# Editing a minibinder against a bacterial phosphoesterase

The target is a bacterial phosphoesterase, or possibly one domain of it. The binding site spans several strands and the loops and helices beside them.

Target sequence: MRIVVVSDTHLSTVTSDLKQIAGEFFSDADLVIHLGDWESIDVYNYLKKYPLIGVAGNADPPELKKLLPYKRQIKIGGYRLGIIHGHGASFDLVRRLRKEFTNVDAVLFGHTHEPYQSRDGGIWWVNPGSLFMGRSGVERSLVILTLENQIKVELVLL

Starting binder, 87 residues: MSKRLKKIRKTIKKFAKKSGIKLNPQQMRWLITLQDIYVDNDDLLESDIDVIISAMEQGKGAPLSEKEKKKFIKFFKKVLKYLKKNK

This is the structural model for those sequences.
Amino acid sequence: MRIVVVSDTHLSTVTSDLKQIAGEFFSDADLVIHLGDWESIDVYNYLKKYPLIGVAGNADPPELKKLLPYKRQIKIGGYRLGIIHGHGASFDLVRRLRKEFTNVDAVLFGHTHEPYQSRDGGIWWVNPGSLFMGRSGVERSLVILTLENQIKVELVLL
Amino acid sequence: MSKRLKKIRKTIKKFAKKSGIKLNPQQMRWLITLQDIYVDNDDLLESDIDVIISAMEQGKGAPLSEKEKKKFIKFFKKVLKYLKKNK
């Protein structure tokens, strides 16, 4: 099972860049996960033409915050995934997010615009970075999760 | 394909035939994934229903009428109920 994980698109409209990334990476995915800060309902409406799970970020407009949960836990491919945007300071974010989930195999989060991957206590901690808005000195990125006999995490720099 | 995913595919085909619904390979792939997610999860959110309909429209290449949307949602829920009962 192949899952494409994206976050922090921060787009006011659907762009040709988004359409190109969708054609290259999302068309062959089994599932797309968007970790929040879409900033536009138009981005959500475009991406829902793929099998999609999403959460709301703090920068999202009220209509998206009403439609999407702040966090979600799903079981897929035999694994339990915690899905959350994240809030507050980037300092100590993983420690704070650890309190949000129990009995998970991975936690997927965004917010910082910085890719991150670490395995701690048998749990993957994964931030795909920002699809379009990397922080200073950080490239745009996404993550490909492969769910088979184990979880494989692949960072893709764009 | 796993034994679980093969069972899901077989169930989708059975109920599609009974409901007079034709599915292309892309729609079948997406329905297998969506059923696999929701068999083990109790909640269908409004956004999940929205995604189910949009995936069917994308596979068709055209919008669904309100009547078609109701038919697909009913079909999807019947498959899901069967899969949950026969885990």
């Amino acid at each position: 099972m192949r899952i494409v994980v994206v976050s922090d698109t921060h787009l006011s409209t659907v762009t040709s860049d988004l359409k190109q990334i969708a054609g290259e990476f999302f068309s062959d995915a089994d599932l797309v996960i968007h970790l929040g800060d879409w900033e536009s309902i138009d981005v959500y409406n475009y991406l829902k033409k793929y099998p999609l799970i999403g959460v709301a970020g703090n920068a999202d407009p009220p209509e998206l915050k009403k439609l999407l949960p702040y966090k979600r836990q799903i079981k897929i491919g035999g694994y339990r995934l915690g899905i959350i945007h994240g809030h507050g300071a980037s300092f100590d974010l993983v420690r704070r997010l650890r309190k949000e989930f129990t009995n998970v195999d991975a936690v997927l989060f965004g917010h910082t615009h910085e890719p991150y991957q670490s395995r701690d206590g048998g749990i993957w901690w994964v931030n795909p970075g920002s699809l379009f808005m990397g922080r200073s000195g950080v490239e745009r990125s996404l993550v490909i999760l492969t769910l088979e006999n184990q979880i494989k995490v692949e960072l893709v720099l764009l | 394909m796993s034994k679980r995913l093969k069972k899901i595919r077989k169930t989708i085909k059975k109920f599609a035939k009974k409901s007079g619904i034709k599915l292309n390979p892309q729609q079948m792939r997406w329905l297998i994934t969506l059923q696999d997610i929701y068999v083990d999860n109790d909640d269908l959110l409004e956004s999940d229903i929205d995604v189910i309909i949009s995936a069917m429209e994308q596979g068709k290449g055209a919008p669904l009428s309100e009547k078609e949307k109701k038919k697909f949602i009913k079909f999807f829920k019947k498959v899901l109920k069967y899969l949950k009962k026969n885990k």

Every structure and outcome here is computed, and none is measured. Each variant is compared with the template, the best design so far. Edits always refer to binder residues.

## Helices 2 and 3 and their connecting loop

What does p.Ser54Trp do in helix 3?

Prediction: Binding is reduced. Serine hydrogen-bonds to the backbone of target Lys48 and Lys49, whereas tryptophan only rests against them. Binder Val51 also loses its packing on target Pro51 and Leu52, suggesting that the bulky ring disturbs the fit. The template stays.

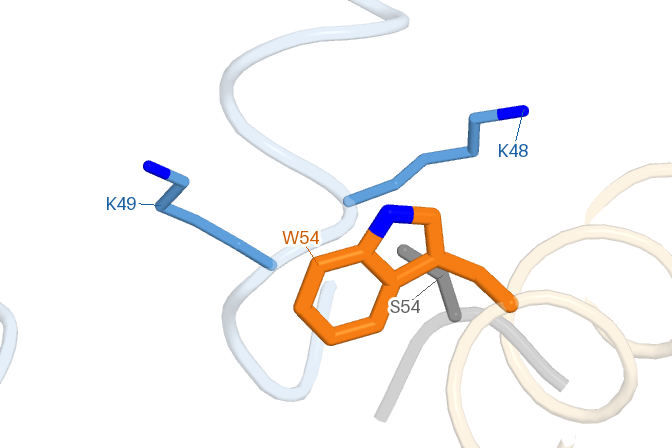
The p.Ser54Trp edit beside target Lys48 and Lys49, with the old side chain gray, the new one orange and target residues blue. Each close-up shows one of several predicted models, with close polar atoms joined by dashes; some don't hold up in repeat predictions, and the text doesn't count them.

How does p.Tyr38Phe/p.Leu45Arg, in helix 2 and the following loop, fare?

Prediction: The modelled interface improves. Phe38, like the tyrosine, only grazes the target. Arg45 keeps leucine's packing on target Pro69 and Arg72 despite bringing like charges together, and binder Leu34 gains contact with target Pro51. Neither edit can be credited alone, and both enter the template.

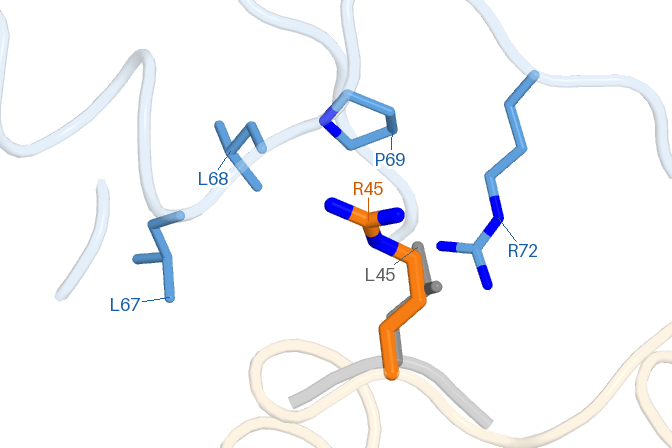
The p.Leu45Arg edit with target Leu67, Leu68, Pro69 and Arg72.

What follows from p.Arg29Tyr in helix 2?

Prediction: Binding is sharply reduced. Arginine forms a salt bridge with target Asp30, which neutral tyrosine can only lean on. Binder Trp30 also leaves target Tyr50 and Pro51, so the charge pair probably helps position this helix. The edit is dropped.

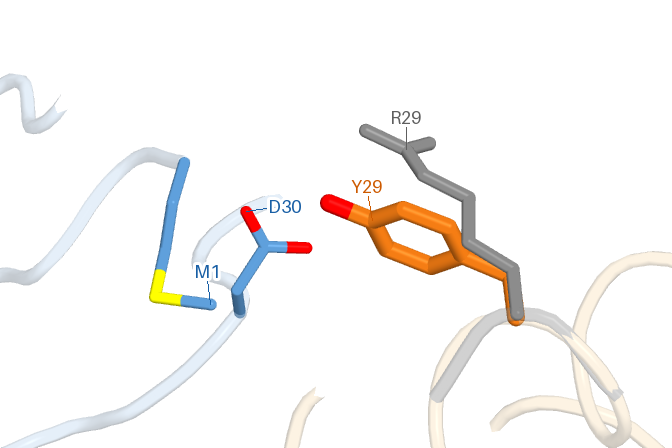
The p.Arg29Tyr edit near target Met1 and Asp30, with the old binder laid onto the new pose.

What happens with p.Gln58Asn in helix 3?

Prediction: The calculation favors it. Asparagine keeps glutamine's packing on target Lys49 and adds a hydrogen bond to its backbone, while binder Ala55 settles against target Tyr50. The shorter amide seems to fit the gap better. Asn58 joins the template.

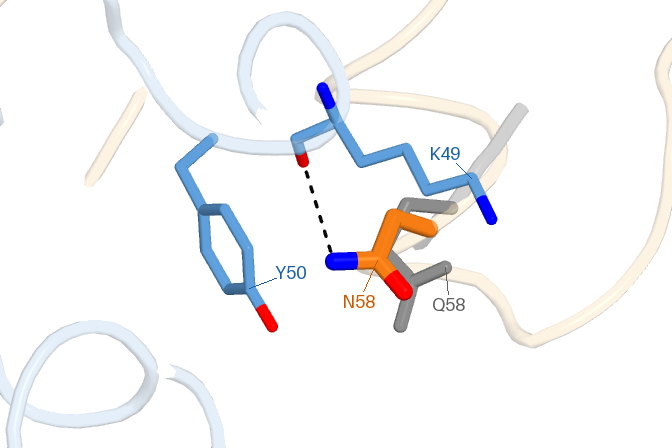
The p.Gln58Asn edit beside target Lys49 and Tyr50.

## Along helix 2 and into the loop

How does p.Thr33Ala, in helix 2, affect the complex?

Prediction: The modelled interface deteriorates greatly. Alanine still touches target Asp30 but lacks the hydroxyl that bonds to its backbone. That bond appears important in this template, which is retained.

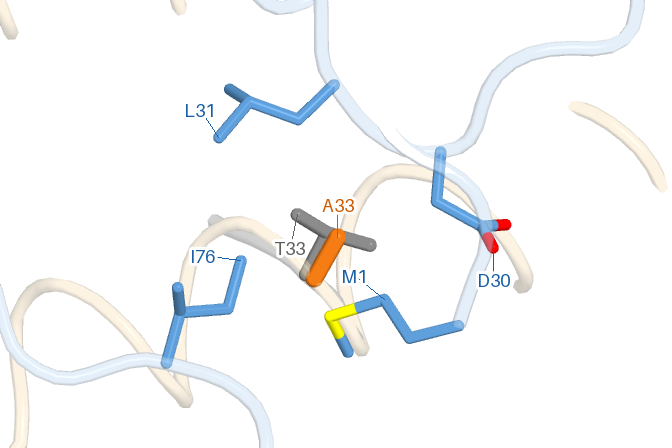
The p.Thr33Ala edit with target Met1, Asp30, Leu31 and Ile76.

What does p.Asp43Glu do in the loop?

Prediction: The variant is expected to be a weaker binder. Asp43 hydrogen-bonds through its backbone to target Arg72, while Glu43 hardly reaches that residue. The charge is the same, so the extra length may unsettle the loop. Aspartate stays.

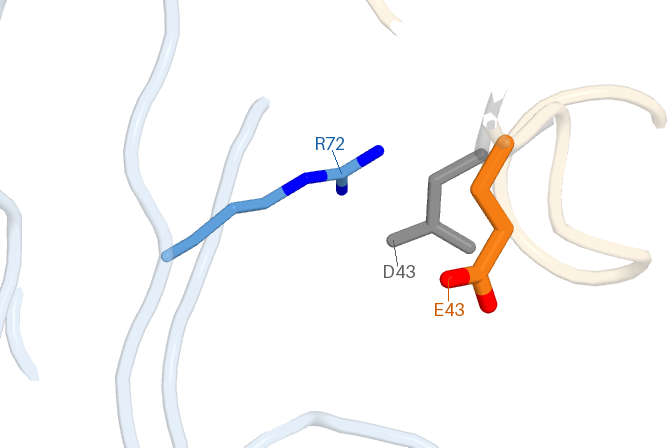
The p.Asp43Glu edit beside target Arg72.

How does p.Thr33Ala/p.Ile37Val fare in helix 2?

Prediction: Binding is reduced. Ala33 again forfeits the bond to target Asp30, and binder Gln26 loses its bond to target Ser27. Val37 keeps isoleucine's contacts with target Leu31 and Ile76 and adds Ile74. Neither edit is kept.

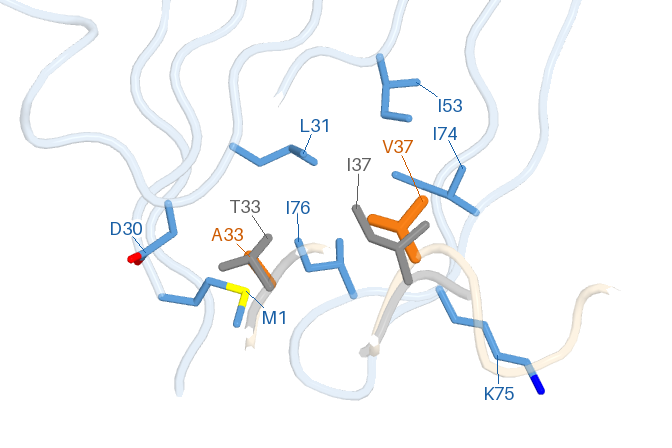
The p.Thr33Ala/p.Ile37Val edits with target Asp30, Leu31, Ile74, Ile76 and their neighbours.

And p.Ile37Val alone?

Prediction: Binding is essentially unchanged. Valine covers target Leu31 and Ile76 as isoleucine does, so this hydrophobic patch seems to accept either. That points to Ala33 as the liability in the preceding pair. The template keeps Ile37.

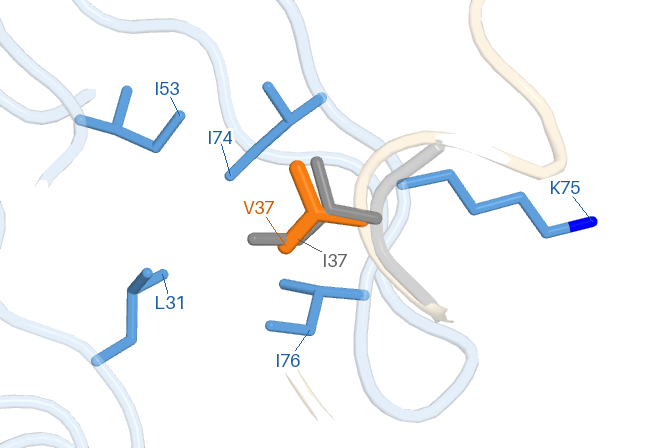
The p.Ile37Val edit among target Leu31, Ile53, Ile74, Lys75 and Ile76.

What follows from p.Gln26Asp, early in helix 2?

Prediction: It is strongly disfavored by the calculation. Glutamine hydrogen-bonds to the backbone of target Ser27, but aspartate finds no lasting partner, and binder Trp30 loses its hold on target Ala29 and Tyr50. A negative charge may be unwelcome near target Asp28 and Asp30. Gln26 stays.

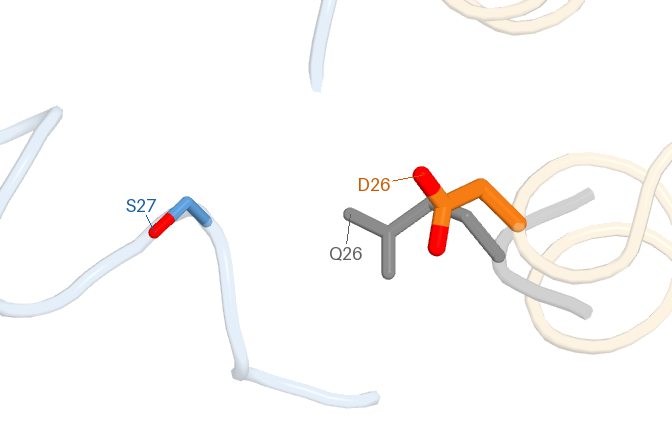
The p.Gln26Asp edit near target Ser27.

## Across the binder's helices

What does p.Leu5Met/p.Asn58Glu do in helices 1 and 3?

Prediction: The modelled interface deteriorates. Met5 only brushes target Met1, where leucine packs against it. Glu58 still touches target Lys49 but, lacking an amide donor, gives up the backbone hydrogen bond and forms no salt bridge instead. Either edit could be responsible, and both are dropped.

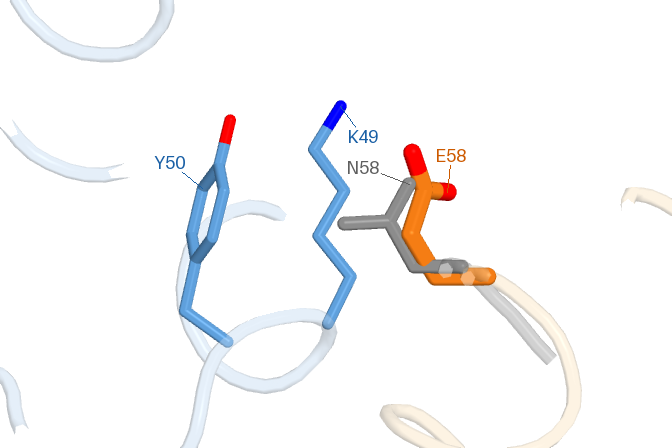
The p.Asn58Glu edit beside target Lys49 and Tyr50.

How does p.Leu34Lys fare in helix 2?

Prediction: A much weaker binder is expected. Lysine trades leucine's packing on target Pro51 for a hydrogen bond to the Leu52 backbone, and binder Leu5, Thr33 and Asn58 lose contacts too. Placing a charge in this nonpolar spot probably costs more than the bond returns. Leu34 stays.

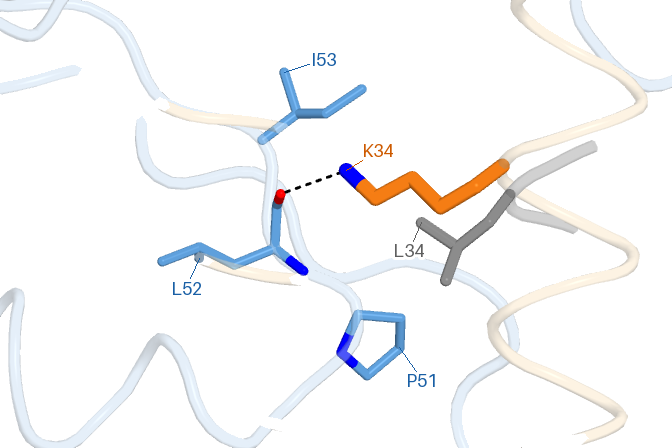
The p.Leu34Lys edit with target Pro51, Leu52 and Ile53.

What happens with p.Gln35Phe/p.Lys60Gly, in helices 2 and 3?

Prediction: Binding is improved. Neither position holds a steady target contact before or after, so the effect is presumably indirect and cannot be assigned to one edit. Binder Ser47 and Ala55 gain hydrogen bonds to the backbone of target Leu67 and Lys48, respectively. Gln26 loses its bond to target Ser27, so that bond alone is unlikely to explain the Asp26 result. Both edits enter the template.

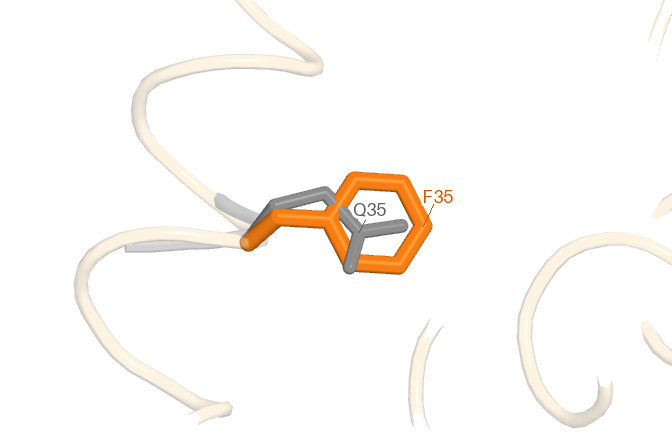
The p.Gln35Phe edit, with no target residue close enough to be drawn.

## Facing target Asp30 and the nearby strands

What follows from p.Trp30Val/p.Thr33Ser in helix 2?

Prediction: The modelled interface deteriorates markedly. Tryptophan bonds to the backbone of target Ala29 and covers Tyr50 and Pro51, while valine reaches only Pro51. Ser33 barely meets target Asp30, on which threonine rests, and binder Arg29 loses its salt bridge. Losing the large ring is a plausible cause, though it is not tested alone. The template stands.

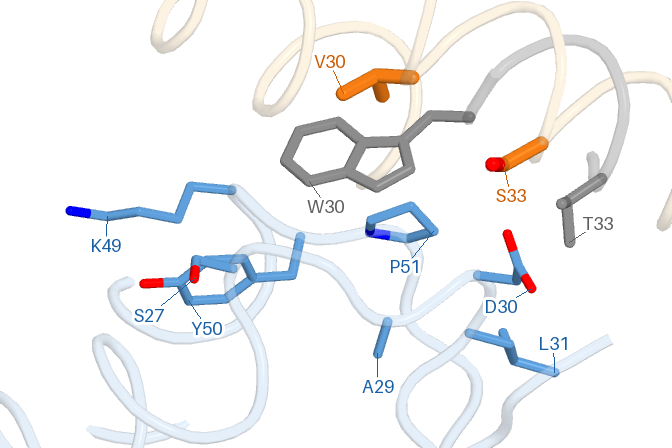
The p.Trp30Val/p.Thr33Ser edits with target Ala29, Asp30, Tyr50, Pro51 and their neighbours.

What does p.Thr33Ala do on the current template?

Prediction: Binding is about unchanged. Here Thr33 touches target Asp30 without the earlier hydrogen bond, so removing its hydroxyl presumably costs little. Alanine keeps that contact and adds target Met1. The same edit can thus matter differently as its surroundings change. Thr33 is retained.

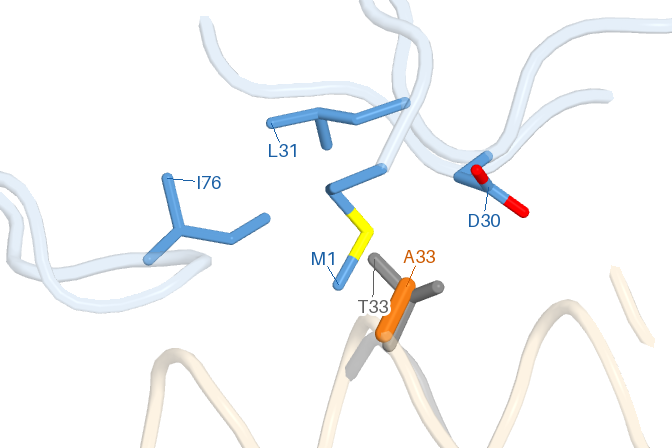
The p.Thr33Ala edit with target Met1, Asp30, Leu31 and Ile76.

How does p.Asp36Glu/p.Asp48Phe, in helices 2 and 3, fare?

Prediction: The calculation strongly disfavors it. Glu36 preserves the bond to the backbone of target Gly77 and adds packing on Ile76. Phe48 exchanges a salt bridge with target Arg72 for contact with Ile53, and binder Asp43 loses Arg72 as well. The broken charge pairs are the likelier cause, although the edits are not separated. Neither is kept.

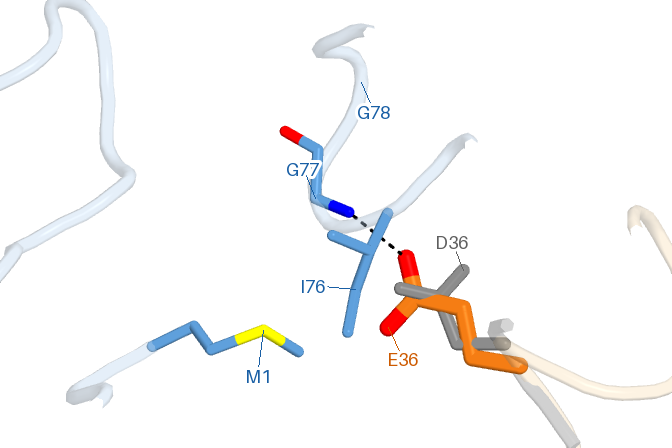
The p.Asp36Glu edit near target Met1, Ile76, Gly77 and Gly78.

## What the target wants from a binder

The best design carries p.Gln35Phe/p.Tyr38Phe/p.Leu45Arg/p.Gln58Asn/p.Lys60Gly. It is expected to be a much stronger binder than the starting design, and its modelled interface is confident.

Final sequence: MSKRLKKIRKTIKKFAKKSGIKLNPQQMRWLITLFDIFVDNDDLRESDIDVIISAMENGGGAPLSEKEKKKFIKFFKKVLKYLKKNK

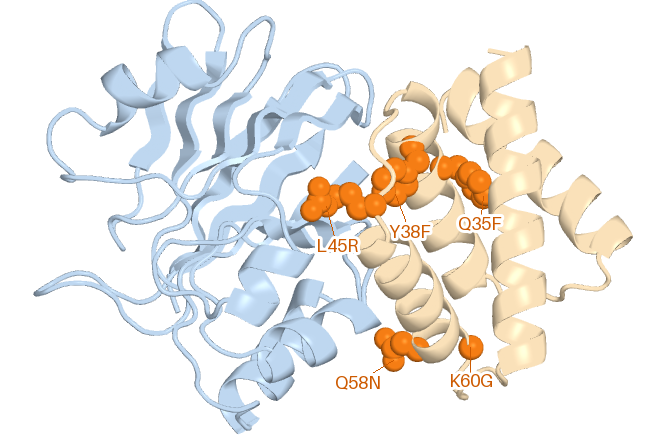
The whole final complex, with the target pale blue, the binder pale orange and side chains that differ from the start as orange spheres.

The predictions favor a nonpolar centre flanked by matched charges. In the centre, binder Trp30 and Leu34 cover the target's Tyr50 and Pro51 patch, and isoleucine or valine at binder position 37 meets target Leu31 and Ile76. Around it, binder Arg29 pairs with target Asp30, binder Asp43 and Asp48 with target Arg72, and binder Asp40 with target Lys75.

Along helix 3, the calculation favors the short polar side chains of Ser54 and Asn58, which reach the backbone of target Lys48 and Lys49. Threonine is the safer choice at binder position 33, since alanine is tolerated only where the hydroxyl's bond is already absent.

The predictions advise against bulk at binder position 54, aspartate at 26, lysine at 34, a longer acid at 43 and an aromatic ring in place of Arg29. Shrinking Trp30 and removing the charge at 48 also look risky, though each is seen only alongside another edit.